The binder covers a patch of a bacterial carrier domain-containing protein made up mostly of loop, with a helical residue at either end. The patch mixes aromatic and aliphatic side chains with polar and acidic ones. The binder is an antibody Fv, and residues are numbered sequentially along each chain, not by an antibody numbering scheme. All structures and outcomes described here come from computation, and none has been measured.

Target sequence: MNDENLNKLTDVFRTLFNYPDLVLHDGLVAADVPGWDSFNHINLIINIEEEFGVQFTNDEVTKMQNIGDLKKILALKIPA

Starting design: VH: EVQLVESGGGLVKPGGSLRLSCAASGYTFTSYTIHWVRQAPGKGLEWIGYIDPSKDGAHYNEKFKTRFTISVDKAKNSAYLQMNSLRAEDTAVYYCTRYNREITAFDYWGQGTLVTVSS VL: DIQMTQSPSSLSASVGDRVTITCRASEDIYGYLAWYQQKPGKVPKLLIYDASSLQTGVPSRFSGTGSGTDYTLTISSLQPEDVATYFCQQTILIPYTFGQGTKLEIK

Modelled complex:
Amino acid sequence: MNDENLNKLTDVFRTLFNYPDLVLHDGLVAADVPGWDSFNHINLIINIEEEFGVQFTNDEVTKMQNIGDLKKILALKIPA
Amino acid sequence: EVQLVESGGGLVKPGGSLRLSCAASGYTFTSYTIHWVRQAPGKGLEWIGYIDPSKDGAHYNEKFKTRFTISVDKAKNSAYLQMNSLRAEDTAVYYCTRYNREITAFDYWGQGTLVTVSS
Amino acid sequence: DIQMTQSPSSLSASVGDRVTITCRASEDIYGYLAWYQQKPGKVPKLLIYDASSLQTGVPSRFSGTGSGTDYTLTISSLQPEDVATYFCQQTILIPYTFGQGTKLEIK
Repeated sequence: MNDENLNKLTDVFRTLFNYPDLVLHDGLVAADVPGWDSFNHINLIINIEEEFGVQFTNDEVTKMQNIGDLKKILALKIPA
Repeated sequence: EVQLVESGGGLVKPGGSLRLSCAASGYTFTSYTIHWVRQAPGKGLEWIGYIDPSKDGAHYNEKFKTRFTISVDKAKNSAYLQMNSLRAEDTAVYYCTRYNREITAFDYWGQGTLVTVSS
Repeated sequence: DIQMTQSPSSLSASVGDRVTITCRASEDIYGYLAWYQQKPGKVPKLLIYDASSLQTGVPSRFSGTGSGTDYTLTISSLQPEDVATYFCQQTILIPYTFGQGTKLEIK
């Protein structure tokens, strides 16, 4: 994933979770981020889909265990 | 030139309150979070919390959440630390500092203001 | 919370010596580590960010290395003005936490 797309993804997280200095490292999990509950998880997926013009399947969302997983799945969906 | 200047420290009795000020200059105030960090005499550094001036949003170390409040006045380019129910262990030099998310570090610190809590 | 442990707590060295200070995090911090210098009676000053990047205006005798949980600050040739307490800090997650400090003196 290039730096521009990583910055866009990071901004989605920072805005949604009101955590302006959040670092989006590959090991990051929901428990690390205040306010990352099931409701905001759904909102996060929607906001990423809108920002990047992509759509995740239910199976893909279920496989996301950390930010590293999210980055890999998103990279496969972003148009070249 | 980026500058942060703390004020409002002094002697206060246990159970008292004190409001510290942090005046910022030399940069776009709303572009950086402002953090409060304290240092007890001869001790290390302890993070208190931050405020995001652009959204007026604050977050606290749980240790201080019930007694300390961080606020901002964008018109004055200033952040404040309101401290209530003060205890002897709150005796410290209190710093405000700017967090730079691009380098992930505190890049500018104020000179500090001393708070002494004593009978 | 991520705990940061520095060693040694204090050291004395001679001018010109190579000085090494270590910092250990209680979990992987992915290189999100800063080093600060606090000279006697002065405020903390940023030396190193992202574990190894030198802040503008900091002398090149200072360097940082490390990954995972183990990080090191090195002063290649100690100068008299380097008398200070040095702190590491993890910058990966709030609440931000600091090492307890290493007091460096000239013998």

At the start, the heavy chain gathers around target Pro20 and Asp21, while the light chain meets target Tyr19, Val23, His25 and Asp32. Each mutant is built on, and compared with, the best design so far, called the baseline.

## Mutant 1: light I92Y

Light Ile92, in CDR-L3, rests against target His25. With tyrosine in its place, the design is predicted to bind worse. The new ring still meets His25, so the contacts do not explain the decline, and isoleucine stays.

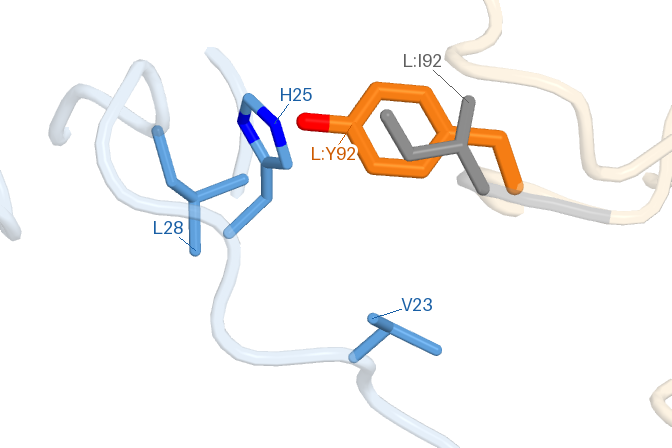
Light I92Y is shown with target Val23, His25 and Leu28, with the old side chain in gray, the new one in orange and target residues in blue. These views use one predicted model apiece and draw its polar contacts as dashes; some don't hold up in repeat predictions, and the text doesn't count them.

## Mutant 2: heavy R101P, light Y32K and Y96F

Heavy Arg101, in CDR-H3, forms a salt bridge with target Asp21 and a hydrogen bond to the backbone of target Pro20, while lying near the like charge of target Arg14. Light Tyr32 leans on target Val23, and light Tyr96 grazes Asp21.

The three substitutions are predicted to impair binding greatly and are dropped. No reliable placement on the target emerges. Proline may distort CDR-H3, or lysine may be a poor partner for the nonpolar Val23, but the effects cannot be separated.

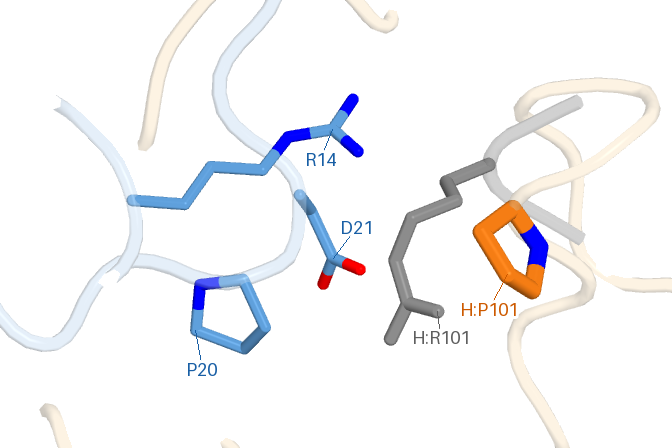
Heavy R101P is shown with target Arg14, Pro20 and Asp21.

## Mutant 3: heavy D52Y, D56G and R101G

In CDR-H2, heavy Asp52 lies against target Pro20, and heavy Asp56 has no lasting contact. The third substitution removes the side chain of heavy Arg101, which pairs with target Asp21 close to target Arg14.

This mutant is predicted to bind better and becomes the baseline. Heavy Tyr52 sits on Pro20, heavy Gly56 stays clear of the target, and heavy Gly101 only brushes Asp21. Elsewhere, heavy His59 gains a hydrogen bond to the backbone of target Phe17, light Ile92 reaches target Val23, and light Ile94 reaches target Pro34.

The salt bridge is thus dispensable in this combination. Relief of repulsion from Arg14, or a less polar partner for Pro20, may let the Fv settle more closely, though no single substitution can be credited.

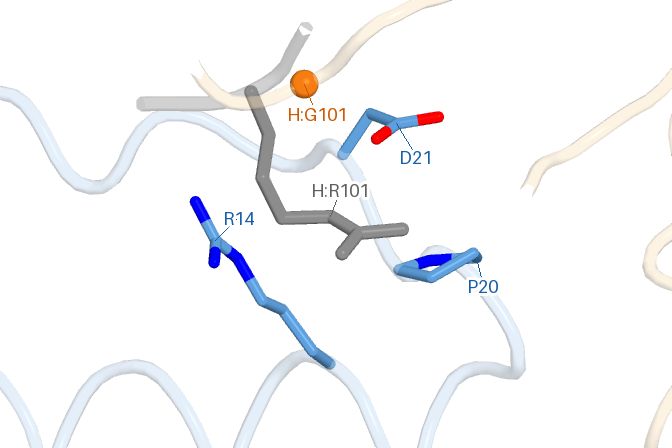
Heavy R101G is shown with target Arg14, Pro20 and Asp21.

## Mutant 4: light L93V

Light Leu93, in CDR-L3, contacts target Asp32, and valine shortens it by one carbon. Predicted binding is far worse, and the model cannot dock the mutant with confidence. Since both residues are nonpolar, reach or shape probably matters: valine branches next to the backbone and may fall short of the target. Leucine is kept.

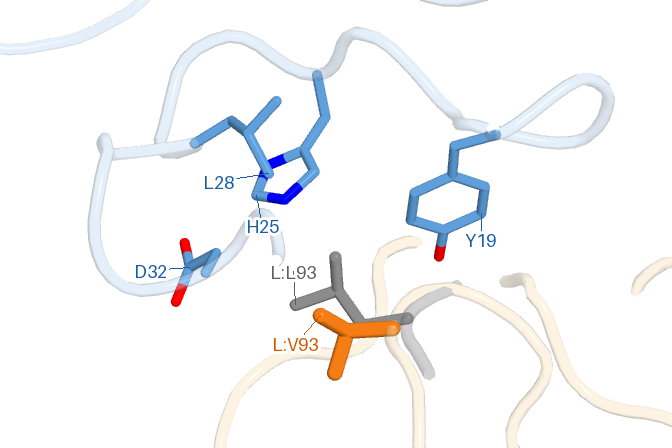
Light L93V is overlaid on the baseline's pose, with target Tyr19, His25, Leu28 and Asp32.

## Mutant 5: light Y32M, I92K and L93H

Light Tyr32 touches target Val23, light Ile92 spans target Val23 and His25, and light Leu93 meets target Asp32. Replacing all three is predicted to impair binding severely, leaving no dependable pose, and the baseline stands. Losing a ring while making two aliphatic positions polar plausibly breaks up the light chain's packing surface, although the share of each change is unknown.

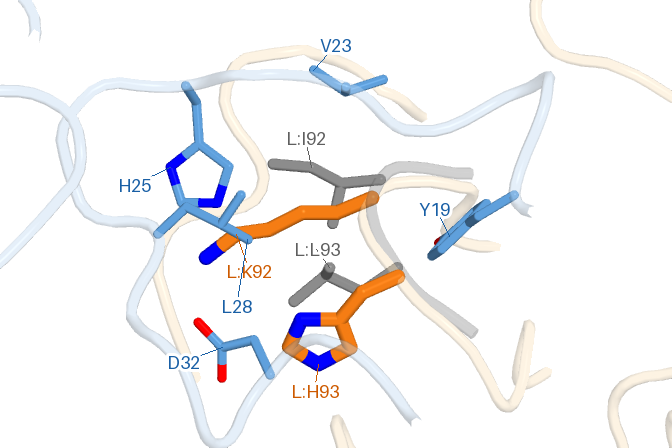
Light I92K and L93H are overlaid on the baseline's pose, with target Tyr19, Val23, His25, Leu28 and Asp32.

## Mutant 6: light I94M

Light Ile94 lies against target Tyr19 and Pro34, and its backbone forms a hydrogen bond with Tyr19. The methionine mutant is predicted to bind far worse and is set aside. Its position on the target is uncertain. Methionine offers the same backbone groups, so the compact, branched shape of isoleucine is probably what fits here, and it may also steady the loop.

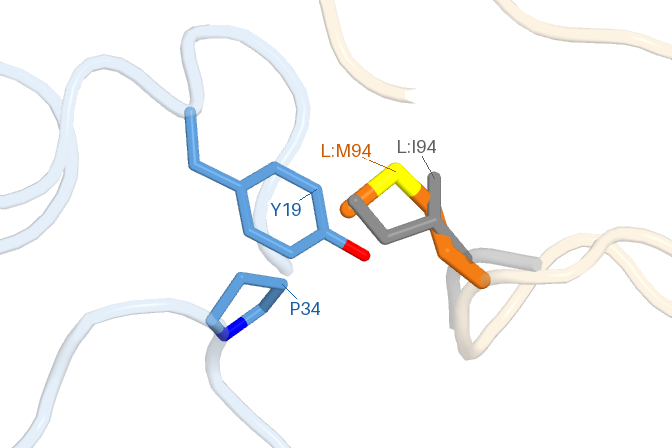
Light I94M is shown with target Tyr19 and Pro34.

## Mutant 7: heavy T33R, Y52D and G57Y

Heavy Thr33, in CDR-H1, touches target Pro20 and forms a hydrogen bond with target Asp21. Heavy Tyr52 also covers Pro20, and heavy Gly57 just reaches target Asn18.

Together the substitutions are predicted to impair binding greatly, and none is retained. Heavy Arg33 keeps the Pro20 contact and forms a salt bridge with Asp21, and heavy Tyr57 rests on Asn18. However, heavy Asp52 hardly reaches Pro20, the pose shifts, and heavy His59 loses its bond to the backbone of target Phe17. The two larger side chains may displace the Fv, at a cost the new salt bridge does not repay.

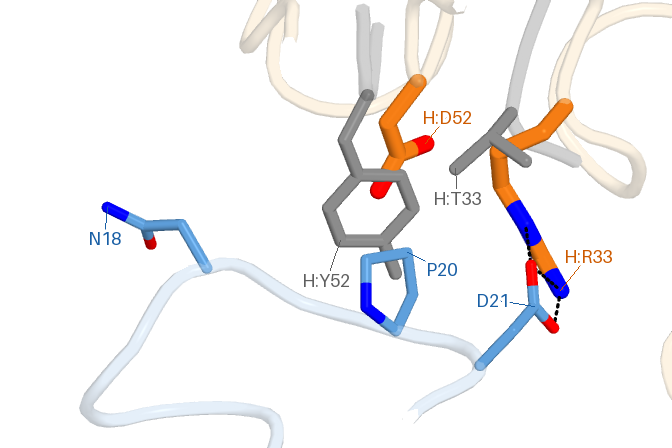
Heavy T33R and Y52D are shown with target Asn18, Pro20 and Asp21.

## Mutant 8: heavy G57S and H59K, light Y96D

Heavy His59 forms hydrogen bonds with the backbone of target Phe17 and Asn18 and contacts target Pro34. Heavy Gly57 grazes Asn18, and light Tyr96 grazes target Tyr19 and Asp21.

The mutant is predicted to bind much worse, with no trustworthy pose, so the baseline is unchanged. A flexible lysine may not reproduce the bonding geometry of histidine, and the new aspartate could repel Asp21. Neither explanation is tested alone.

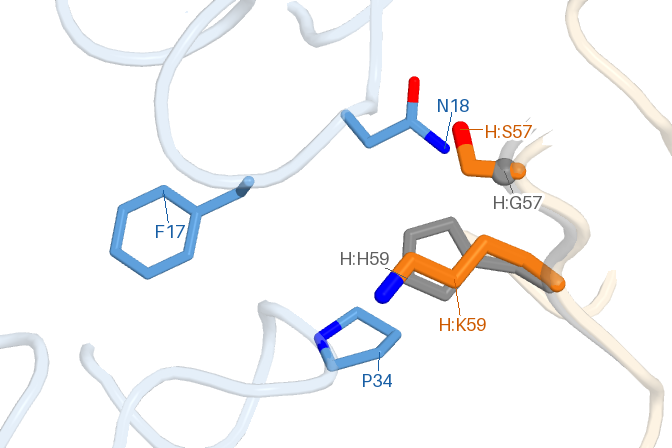
Heavy H59K and G57S are overlaid on the baseline's pose, with target Phe17, Asn18 and Pro34.

## Mutant 9: light Y32D

Light Tyr32, in CDR-L1, lays its ring against target Val23. Aspartate here is predicted to impair binding severely and is not kept. The model finds no convincing complex, probably because a short, charged side chain cannot cover a nonpolar valine and is costly to bury beside it.

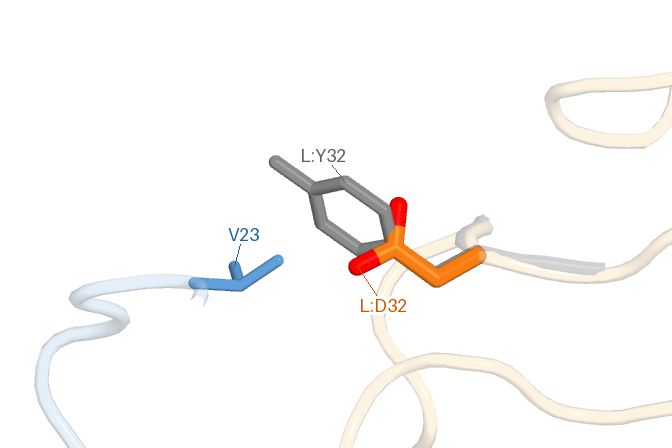
Light Y32D is overlaid on the baseline's pose, with target Val23.

## Mutant 10: light Y32I

The same light Tyr32, the partner of target Val23, now becomes isoleucine. The design is predicted to bind worse, though the decline is smaller than with aspartate. Light Ile32 makes no persistent contact with the target. Nonpolar character alone thus seems insufficient without the reach and breadth of the ring, and tyrosine remains.

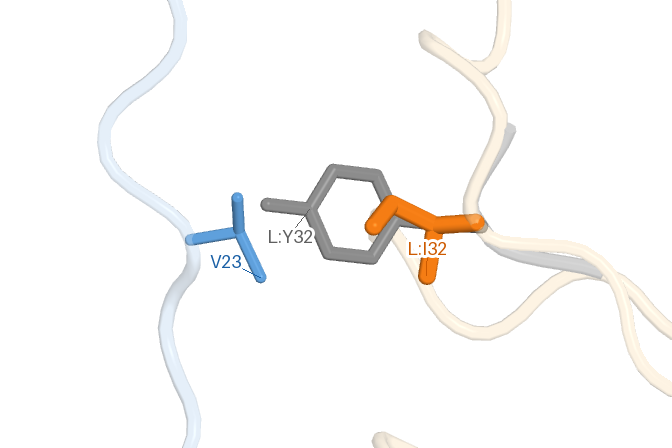
Light Y32I is shown with target Val23.

## Mutant 11: heavy Y52I

Heavy Tyr52 covers target Pro20. With isoleucine there, the design is predicted to bind about equally well, and the baseline keeps tyrosine. Heavy Ile52 retains the Pro20 contact and adds one with target Asn18. This position appears to accept either aromatic or aliphatic bulk.

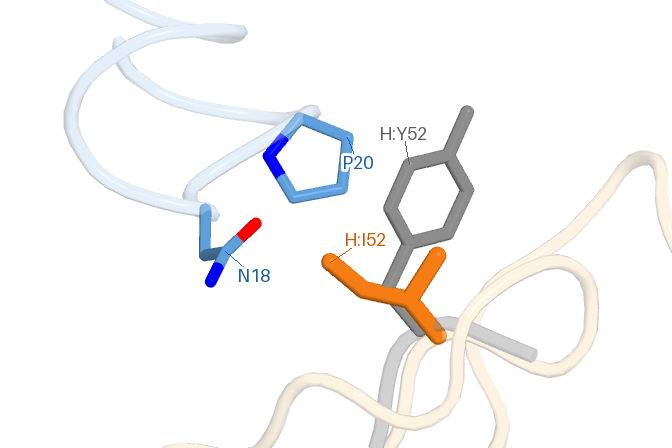
Heavy Y52I is shown with target Asn18 and Pro20.

## Mutant 12: heavy T33S, K55N and Y99R

Heavy Thr33 contacts target Pro20 and bonds with target Asp21. Heavy Lys55 skims target Thr15 and Asn18, and heavy Tyr99, in CDR-H3, lies against Asp21.

Predicted binding is far worse, and the set is discarded. No pose is well supported, even though arginine could in principle pair with Asp21. Loss of the threonine methyl group or the tyrosine ring may loosen the fit, but the cause is not isolated.

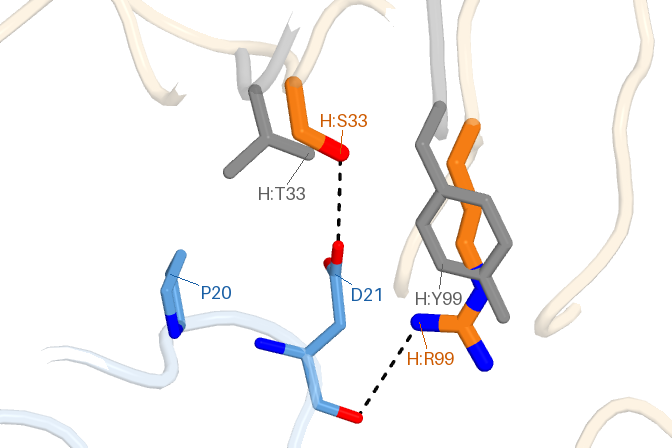
Heavy T33S and Y99R are shown with target Pro20 and Asp21.

## Mutant 13: light Y30T

Light Tyr30, in CDR-L1, rests on target His25. Threonine at this position is predicted to impair binding greatly, so tyrosine is retained. Light Thr30 holds no stable contact with the target, which suggests that a large side chain is needed to reach the histidine ring.

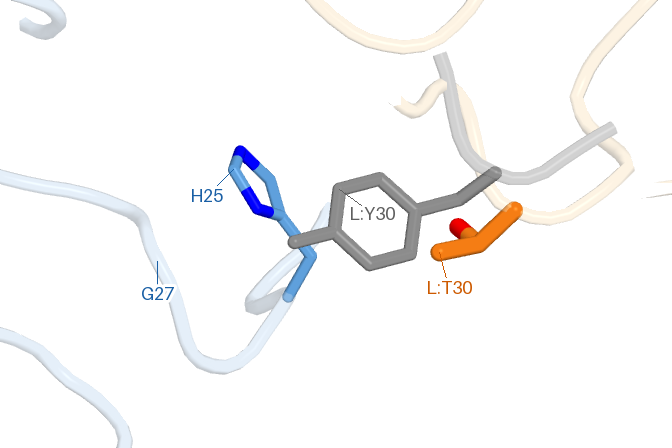
Light Y30T is shown with target His25 and Gly27.

## Mutant 14: heavy Y50F and G57M, light Y32D

Heavy Tyr50, in CDR-H2, contacts target Pro20 and forms a hydrogen bond with the backbone of target Asn18. Heavy Gly57 brushes Asn18, and light Tyr32 covers target Val23.

The combination is predicted to bind far worse, has no reliable pose and is dropped. Light Y32D has a similar effect by itself, so the result says little about either heavy substitution.

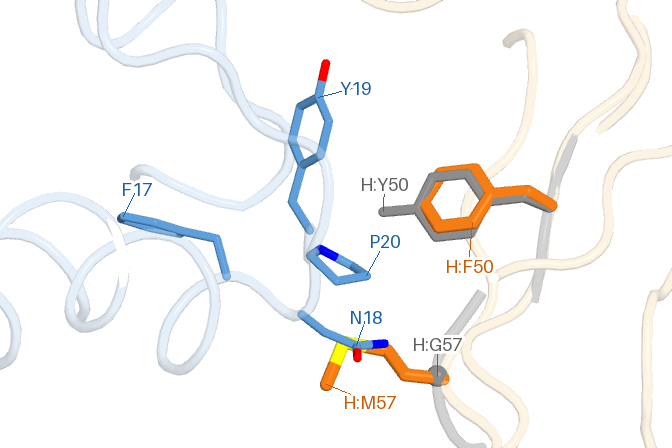
Heavy Y50F and G57M are overlaid on the baseline's pose, with target Phe17, Asn18, Tyr19 and Pro20.

## Mutant 15: heavy Y99F

Heavy Tyr99 lies against target Asp21, and phenylalanine removes only its hydroxyl group. The substitution is predicted to improve binding and enters the baseline. Heavy Phe99 keeps the same contact, so the contacts give no direct explanation. One possibility is that the hydroxyl was partly buried without a good bonding partner.

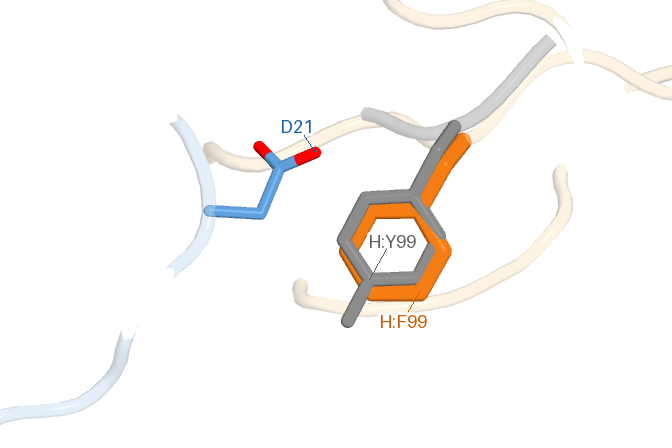
Heavy Y99F is shown with target Asp21.

## Mutant 16: heavy Y50E and F99M, light I92P

Heavy Tyr50 touches target Pro20 and bonds with the backbone of target Asn18. Heavy Phe99 meets target Asp21, and light Ile92 spans target Val23 and His25.

These substitutions are predicted to impair binding severely and are not carried forward. The model cannot settle on a pose. Two rings are lost, an acid is added near an already acidic surface, and proline may reshape CDR-L3; any of these could contribute.

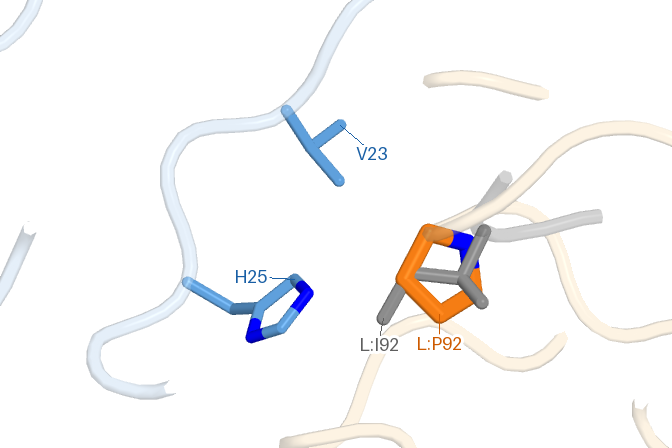
Light I92P is shown with target Val23 and His25.

## Mutant 17: heavy Y50F, I103T and T104P

Heavy Tyr50 sits on target Pro20, with a hydrogen bond to the backbone of target Asn18. Heavy Ile103 and Thr104, in CDR-H3, have no lasting contact with the target.

The mutant is predicted to bind better, and all three substitutions are adopted. Heavy Phe50 gives up the hydrogen bond but contacts target Tyr19 as well as Pro20, while heavy Thr103 and Pro104 stay off the target. The gain may come from better nonpolar packing, from a stiffer CDR-H3, or from both.

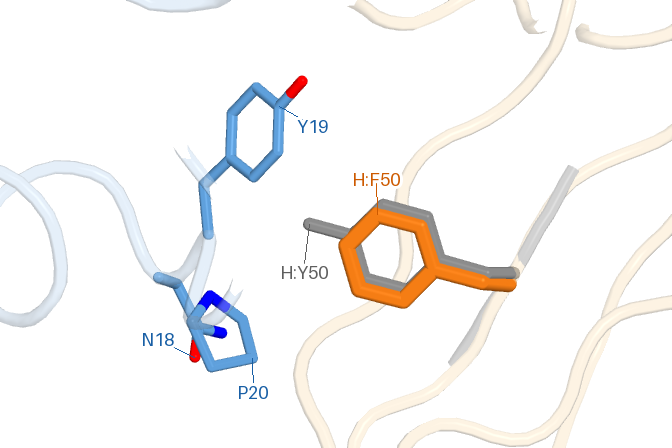
Heavy Y50F is shown with target Asn18, Tyr19 and Pro20.

## The resulting design

Mutant 17 is the best design overall. It is predicted to bind far better than the starting design, and its interface is modelled with confidence. It carries heavy Y50F, D52Y, D56G, Y99F, R101G, I103T and T104P, with the light chain unchanged.

Final design: VH: EVQLVESGGGLVKPGGSLRLSCAASGYTFTSYTIHWVRQAPGKGLEWIGFIYPSKGGAHYNEKFKTRFTISVDKAKNSAYLQMNSLRAEDTAVYYCTRFNGETPAFDYWGQGTLVTVSS VL: DIQMTQSPSSLSASVGDRVTITCRASEDIYGYLAWYQQKPGKVPKLLIYDASSLQTGVPSRFSGTGSGTDYTLTISSLQPEDVATYFCQQTILIPYTFGQGTKLEIK

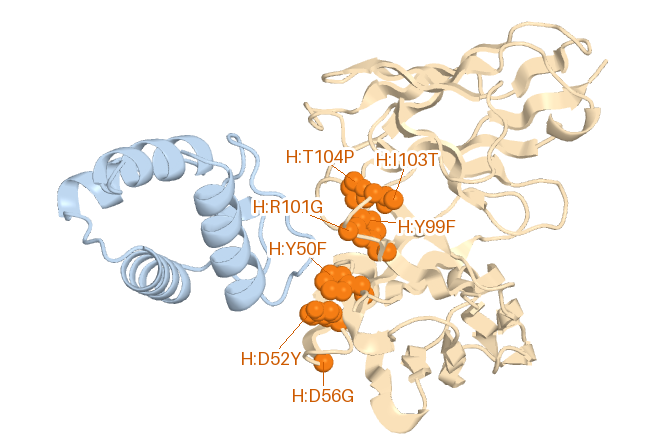
The whole final complex is shown with the target in pale blue, the binder in pale orange and the side chains that differ from the start as orange spheres.

## What the target wants from a binder

On the heavy chain, the predictions favor largely nonpolar packing around target Tyr19, Pro20 and Asp21: phenylalanine at heavy 50 and 99, and tyrosine or isoleucine at heavy 52. The best design also keeps hydrogen bonds from heavy Thr33 to Asp21 and from heavy His59 to the backbone of target Phe17 and Asn18, though neither residue is varied alone. A salt bridge to Asp21 appears unnecessary, and glycine serves at heavy 101.

On the light chain, the predictions favor tyrosines at light 30 and 32, against target His25 and Val23 respectively. They also favor specific aliphatic shapes in CDR-L3: light Ile92 on Val23 and His25, light Leu93 on target Asp32, and light Ile94 on target Tyr19 and Pro34.

The changes to avoid, on these predictions, are shrinking either CDR-L1 tyrosine, placing an acid against Val23, and reshaping those three CDR-L3 side chains, where even conservative swaps can be costly. Every mutant that introduces a charged residue at the interface is predicted to bind worse, although most of them carry other substitutions too.